Researcher: The target is a pyridoxamine 5'-phosphate oxidase-like domain-containing protein from Secundilactobacillus: MQKTELTRILTAGGQVAVATLTEDATSPDVRIVIFSYMPDTHQLIFSTVSDSPKTAEITAHSTGAFTTIPAGNQDVVRAKNVTVKKVDATDEITSVYYDKYPFAKKMADNHSFYALEFTTAEVTADGETATVTF

The starting binder is a nanobody: EVQLVESGGGLVQAGGSLRLSCAASGRTSSTSPMGWFRQAPGKERTFVARIITVDPYTYYADSVKGRFTISRDNAKNTVYLQMNSLKPEDTAIYYCAAGLDFSEVDRWDYWGQGTQVTVSS

The two are predicted to dock like this:
Amino acid sequence: MQKTELTRILTAGGQVAVATLTEDATSPDVRIVIFSYMPDTHQLIFSTVSDSPKTAEITAHSTGAFTTIPAGNQDVVRAKNVTVKKVDATDEITSVYYDKYPFAKKMADNHSFYALEFTTAEVTADGETATVTF
Amino acid sequence: EVQLVESGGGLVQAGGSLRLSCAASGRTSSTSPMGWFRQAPGKERTFVARIITVDPYTYYADSVKGRFTISRDNAKNTVYLQMNSLKPEDTAIYYCAAGLDFSEVDRWDYWGQGTQVTVSS
């Protein structure tokens, strides 16, 4: 039940706040990105420009956190102790991502794919919060 | 390296309509998301609408949903804001903005100089 709600929220969701560490690890840093969800691997996938502050932070420190941004309701998935890492543009990843965001295929110069990987998440659905572990 | 020029502002009576334009010029590498913001006197600048350049992935502030429509003409490299059913609280300087990275929702790297919209009662 909670895993089904997690999958629903992440599949329907479009925006996620991603926290990373600054390169010197003295501060969190956060921004909102669009994403697609890979249910078989439990990954949130985003594509972003290669040479940016967020990519340098991820290269220096793979530790992060995320929360989805609700749209039209209060349903969210959030996670701590997330691994953030660059991933290859495999057929599985690109087929899902570009199906959701067709414009990205035409406009993605110097972009790389990144994954948010987690084993535990908090799911809030219909005003109730539960922990999901994979 | 990207320049944004707004036009179409002016004085209009409540209930009226205006169409703002934002022409983008300069380097045109990866297509950037574009948006509109507004700043009323004595207030902070606030989000109005955002569009990503292919197909209408559009987002609106709750205060303008159903009244405002953002659109884009890729051939002219121009973004529009159609403002209908205008209210006195829509009075503001309207700014066009563009971001370098389509994936970052909150990141706006280029800003126009603004165009005044005044809605009289």

Where do they meet?

Modeller: Nothing here is made or measured; all structures and binding effects are predictions. Numbering is sequential along each chain. The binder's CDR3 forms backbone hydrogen bonds with target strand residues I32 and I34, and sets F102 among target I34, F103, A104 and H111. Binder D101 and E104 pair with target K54, while CDR2 covers target F103 on a helix.

Researcher: What do S29G in CDR1 and G99S in CDR3 do?

Modeller: Predicted affinity rises, and this variant becomes the parent, the design that further edits build on. Neither position keeps hold of the target before or after, so contacts don't explain the gain.

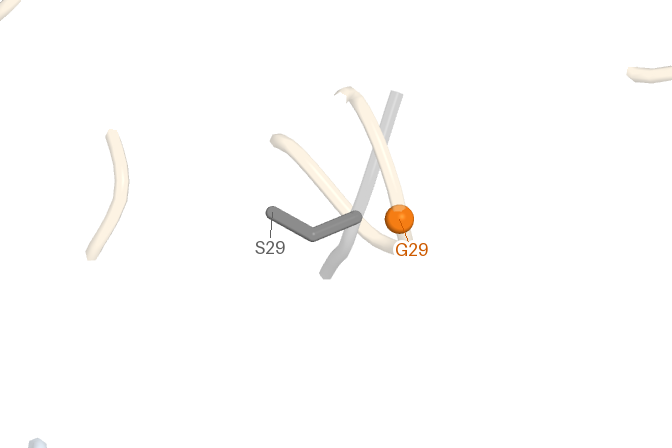
S29G, with no target residue near enough to draw; close-ups show old side chains gray, new ones orange and target residues blue. Dashes in these pictures mark polar contacts in a single prediction; the description keeps to bonds found in a majority of the models.

Researcher: And F102Y with E104F, in CDR3?

Modeller: The variant is inferior by the score, so the parent stays. Y102 keeps the ring's contacts and adds a hydrogen bond to target S47. F104 reaches target V33, but target K54 loses its salt bridges to binder positions 101 and 104, which may outweigh the gains.

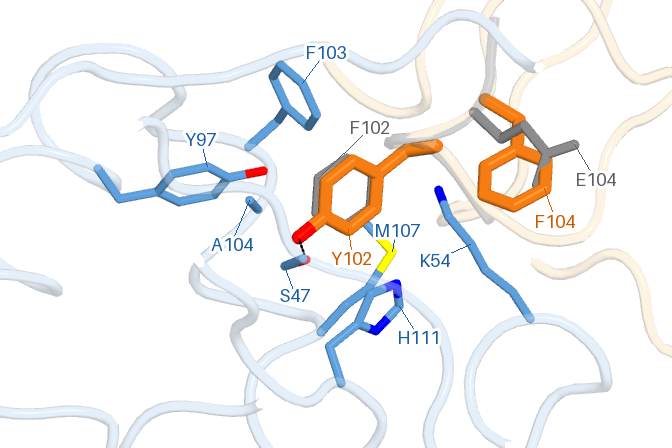
F102Y and E104F, with target S47, K54 and F103.

Researcher: What about S30R with F102Y?

Modeller: This pair is predicted to stabilize the complex and is carried forward. The tyrosine again bonds to target S47. R30 only grazes target M107, where serine rested, but binder S32 and T53 now settle against that methionine. Neither edit can be credited alone.

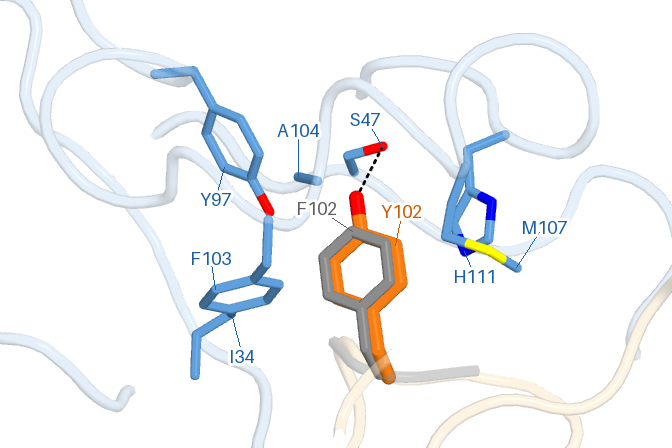
F102Y among target I34, S47, F103 and H111.

Researcher: T31I, P33A and E104F?

Modeller: Predicted affinity rises, giving a new parent. The two CDR1 positions have no lasting target contact either way. The salt bridges from 101 and 104 go again, but F104 now lies against target T48 and I58 as well as R31, V33 and K54. That fuller packing may be why E104F fares better in this company.

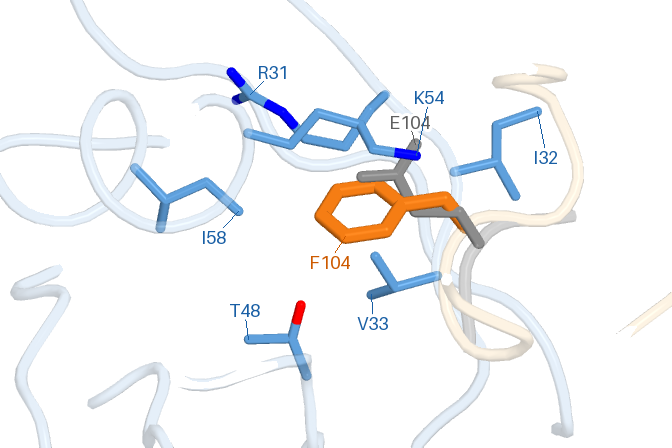
E104F beside target R31, V33, T48, K54 and I58.

Researcher: How do D101E and F104Y fare?

Modeller: They are far inferior by the score. The longer E101 adds a hydrogen bond to target H111, but Y104 loses target I58, and binder R107 loses its bonds to target D29 and V30. The extra bulk may displace CDR3.

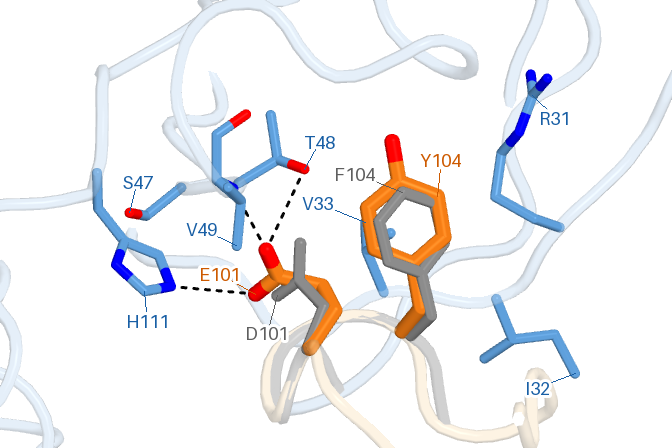
D101E and F104Y, with target V33, T48 and H111.

Researcher: D55M in CDR2, with Y102I?

Modeller: Predicted affinity falls sharply, and no reliable binding arrangement emerges. In the parent, D55 forms a salt bridge with target K106 and Y102 fills a largely hydrophobic pocket. Losing the charge, the ring or both could be responsible.

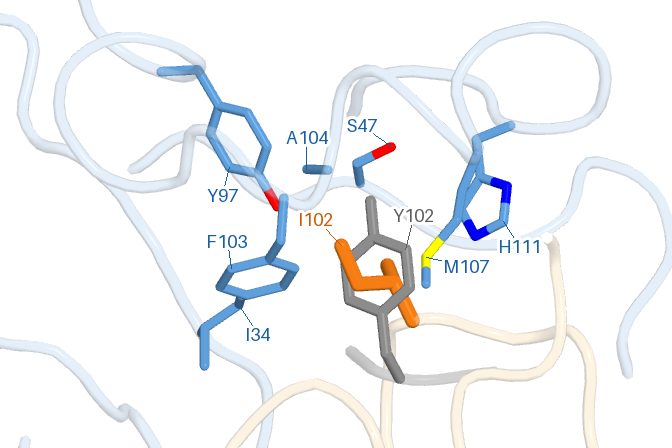
Y102I among target I34, F103, M107 and H111.

Researcher: I52K and Y57L, both in CDR2?

Modeller: They are predicted to destabilize the complex greatly, leaving its geometry uncertain. Both original residues lie against target F103, and Y57 also covers target P102. A charge and a smaller side chain probably suit this nonpolar patch poorly.

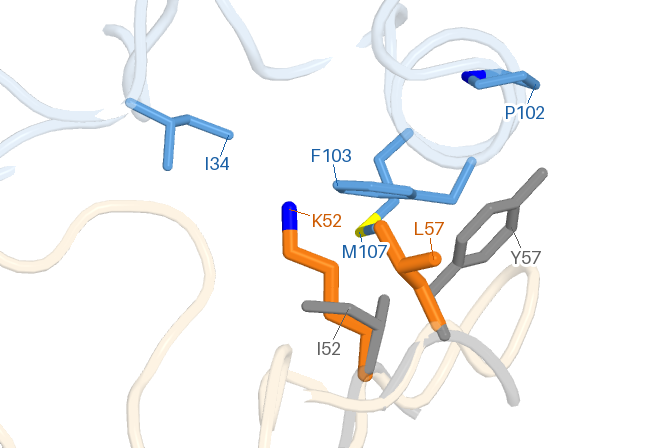
I52K and Y57L laid onto the parent's pose, near target P102 and F103.

Researcher: What of I52Y with D55L?

Modeller: The variant is far inferior by the score and cannot be placed with confidence. Tyrosine may crowd target F103 where isoleucine fits, and leucine cannot keep the salt bridge to target K106.

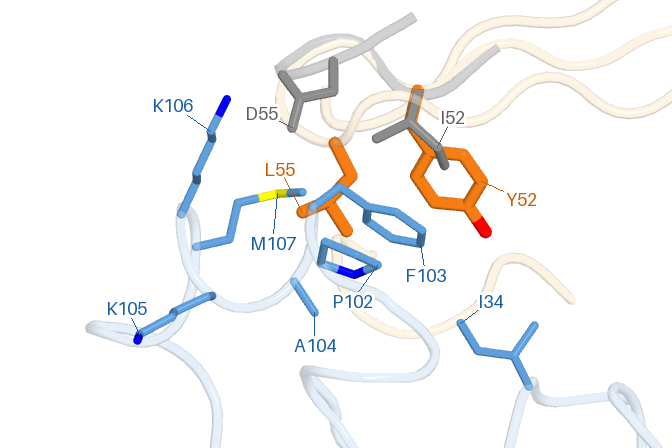
I52Y and D55L overlaid on the parent's pose, near target F103 and K106.

Researcher: Y59H, Y102K and V105I?

Modeller: Predicted affinity falls steeply, with no dependable pose. Lysine would bring a charge into the tyrosine's pocket, a plausible cause. However, V105 fits against target Q15 and I32, and Y59 in CDR2 brushes target F103, so those edits may contribute.

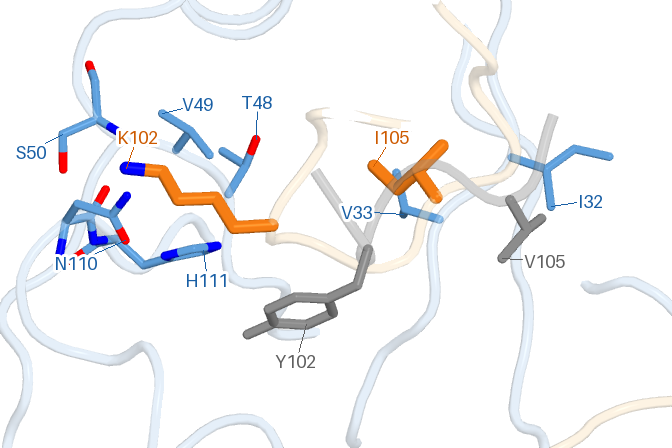
Y102K and V105I laid onto the parent's pose, with target I32, V49 and H111.

Researcher: S103G and R107V, in CDR3?

Modeller: Strong destabilization is predicted. Glycine keeps the backbone pairing with target I34 but loses serine's hydrogen bond to the target S47 backbone. Valine still touches target R31 and K54, but gives up arginine's salt bridge to target D29 and hydrogen bond to the V30 backbone. Those polar links appear to matter.

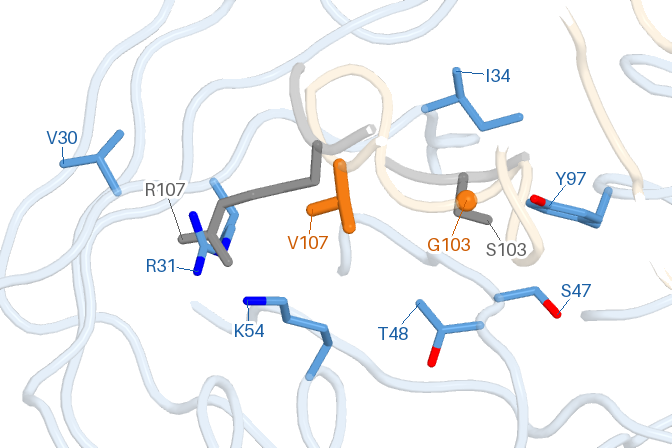
S103G and R107V, with target V30, R31, I34 and S47.

Researcher: Suppose the edits are Y57W and R107W.

Modeller: Predicted affinity falls. W57 covers target P102 and F103 as tyrosine does, whereas W107 retains only target K54. Losing the arginine's bonds is the likelier cost.

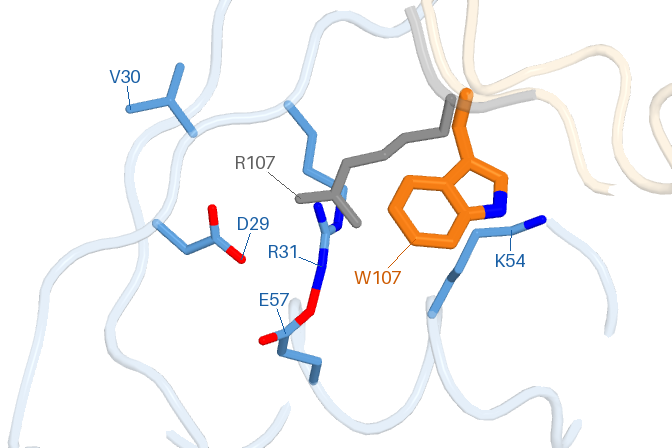
R107W near target D29, V30, R31 and K54.

Researcher: D55I with D109Y?

Modeller: That variant is far inferior by the score, and its placement is unresolved. Both acids form salt bridges in the parent, D55 with target K106 and CDR3's D109 with target K54. Neutral replacements cannot, which may explain the drop.

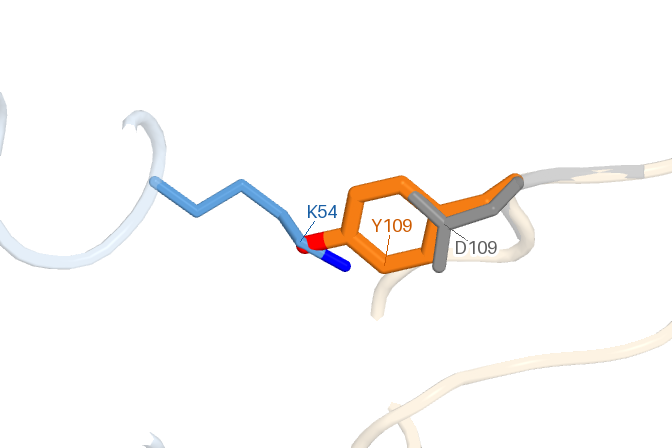
D109Y overlaid on the parent's pose, beside target K54.

Researcher: S32Q in CDR1, plus D55F and Y57R?

Modeller: Predicted affinity falls a long way. Q32 gains a hydrogen bond to target H111, but F55 cannot pair with the charge of target K106, and R57 loses target P102. Binder R107 also lets go of target D29 and V30. The losses seem to dominate.

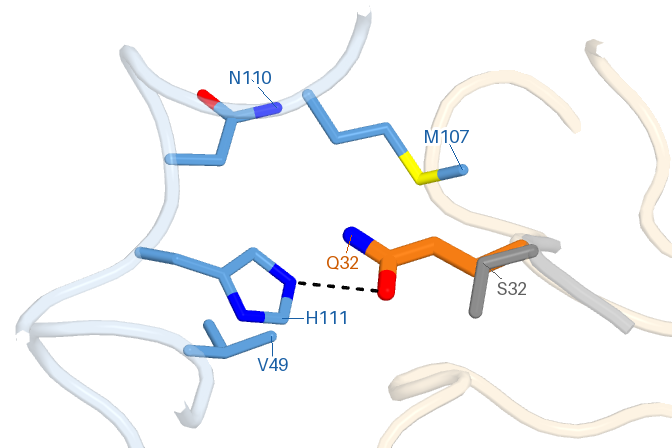
S32Q beside target V49, M107, N110 and H111.

Researcher: Y57E and S103P?

Modeller: They are predicted to destabilize the complex severely, and no trustworthy pose results. Proline lacks both the backbone NH and the hydroxyl, so it likely disrupts serine's bonding to target I34 and S47. Glutamate would replace a ring with a charge beside target F103.

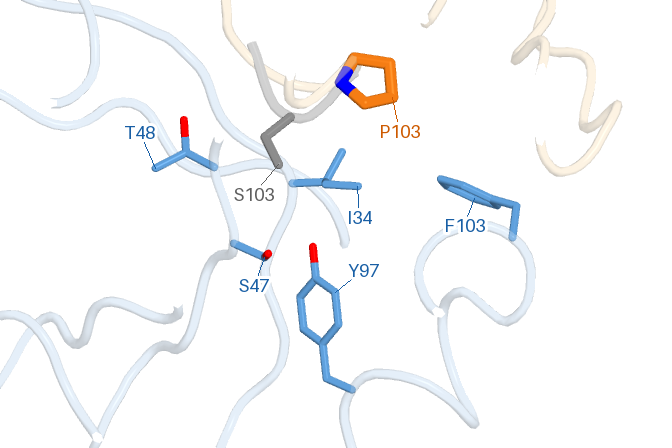
S103P laid onto the parent's pose, near target I34 and S47.

Researcher: What happens with D101G, D106E and R107Q?

Modeller: Predicted affinity falls heavily, without a clear binding mode. In the parent, D101 hydrogen-bonds to target T48 and V49, D106 to target I32, and R107 to target V30. Changing these CDR3 anchors together obscures each one's share.

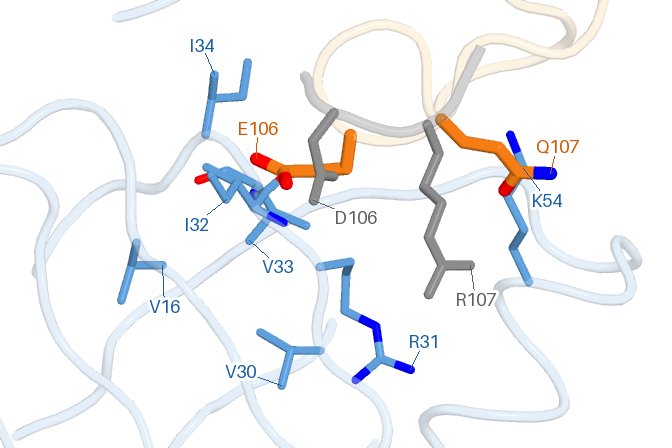
D106E and R107Q overlaid on the parent's pose, with target V30, R31 and I32.

Researcher: R50K, Y57F and S103A?

Modeller: The variant is far inferior by the score, with no settled pose, although the edits are conservative. Alanine removes the hydroxyl that likely bonds to target S47. Effects from CDR2 remain possible, where R50 skims target I34 and Y57 covers target P102 and F103.

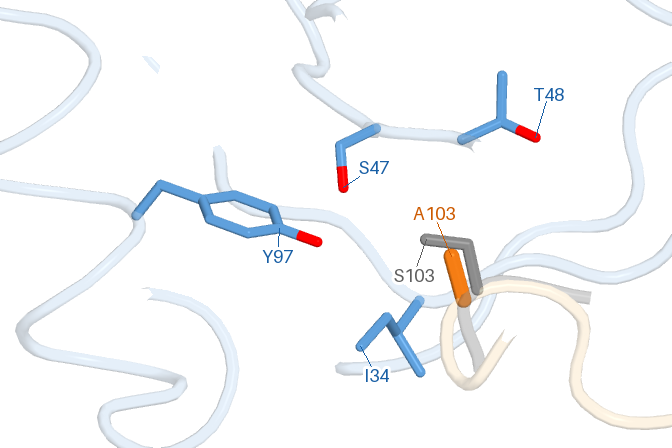
S103A beside target I34, S47, T48 and Y97.

Researcher: Y57A with Y102Q?

Modeller: Predicted affinity drops sharply, and the binder's position is uncertain. Both edits remove rings that rest against target F103, probably stripping away much of the hydrophobic contact.

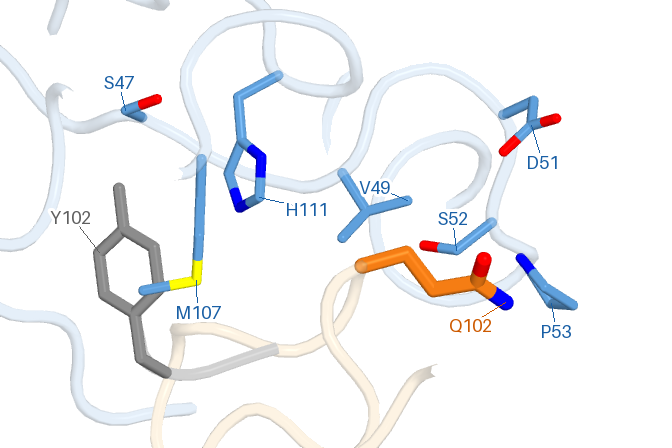
Y102Q laid onto the parent's pose, with target S47, M107 and H111.

Researcher: And Y59F with D106Y?

Modeller: A large destabilization is predicted. Position 59 still just brushes target F103. Y106 loses the aspartate's hydrogen bond to the target I32 backbone and its contact with target R31, while neighbouring binder R107 loses target D29 and V30. This suggests D106Y is the costlier edit.

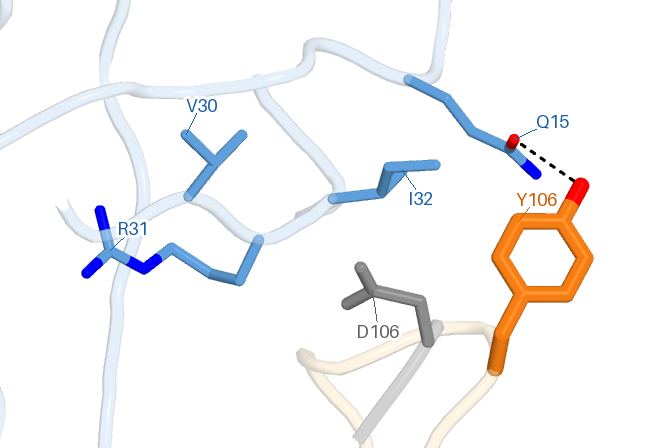
D106Y near target Q15, V30, R31 and I32.

Researcher: Which design is best overall?

Modeller: The one carrying S29G, S30R, T31I, P33A, G99S, F102Y and E104F: EVQLVESGGGLVQAGGSLRLSCAASGRTGRISAMGWFRQAPGKERTFVARIITVDPYTYYADSVKGRFTISRDNAKNTVYLQMNSLKPEDTAIYYCAASLDYSFVDRWDYWGQGTQVTVSS

It is far superior to the start by the score, with moderate confidence in its predicted interface.

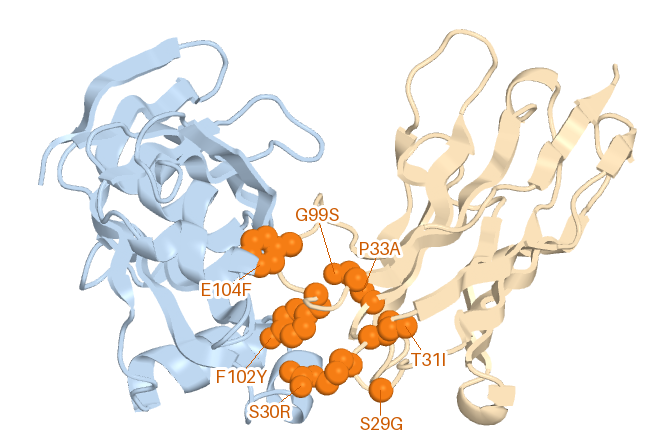
The final complex, with the target pale blue, the binder pale orange and side chains changed from the start as orange spheres.

Researcher: What does this target want from a binder?

Modeller: The predictions favor a CDR3 whose S103 and V105 pair with the backbone of target I34 and I32. They favor an aromatic ring at binder 102, among target I34, F103, M107 and H111, and phenylalanine at 104 when it also reaches target T48 and I58. Around these, binder D101, S103 and D106 supply short hydrogen-bonding side chains, while D55, R107 and D109 complement the charges of target K106, D29 and K54 respectively. Binder I52 and Y57 give target F103 aliphatic and aromatic cover.

Since the edits come in groups, preferences at single positions are inferences. Still, the predictions disfavor adding charge to the hydrophobic patch, removing its covering rings or the serine hydroxyl at 103, and swapping binder D55, D106, R107 or D109 for hydrophobic side chains.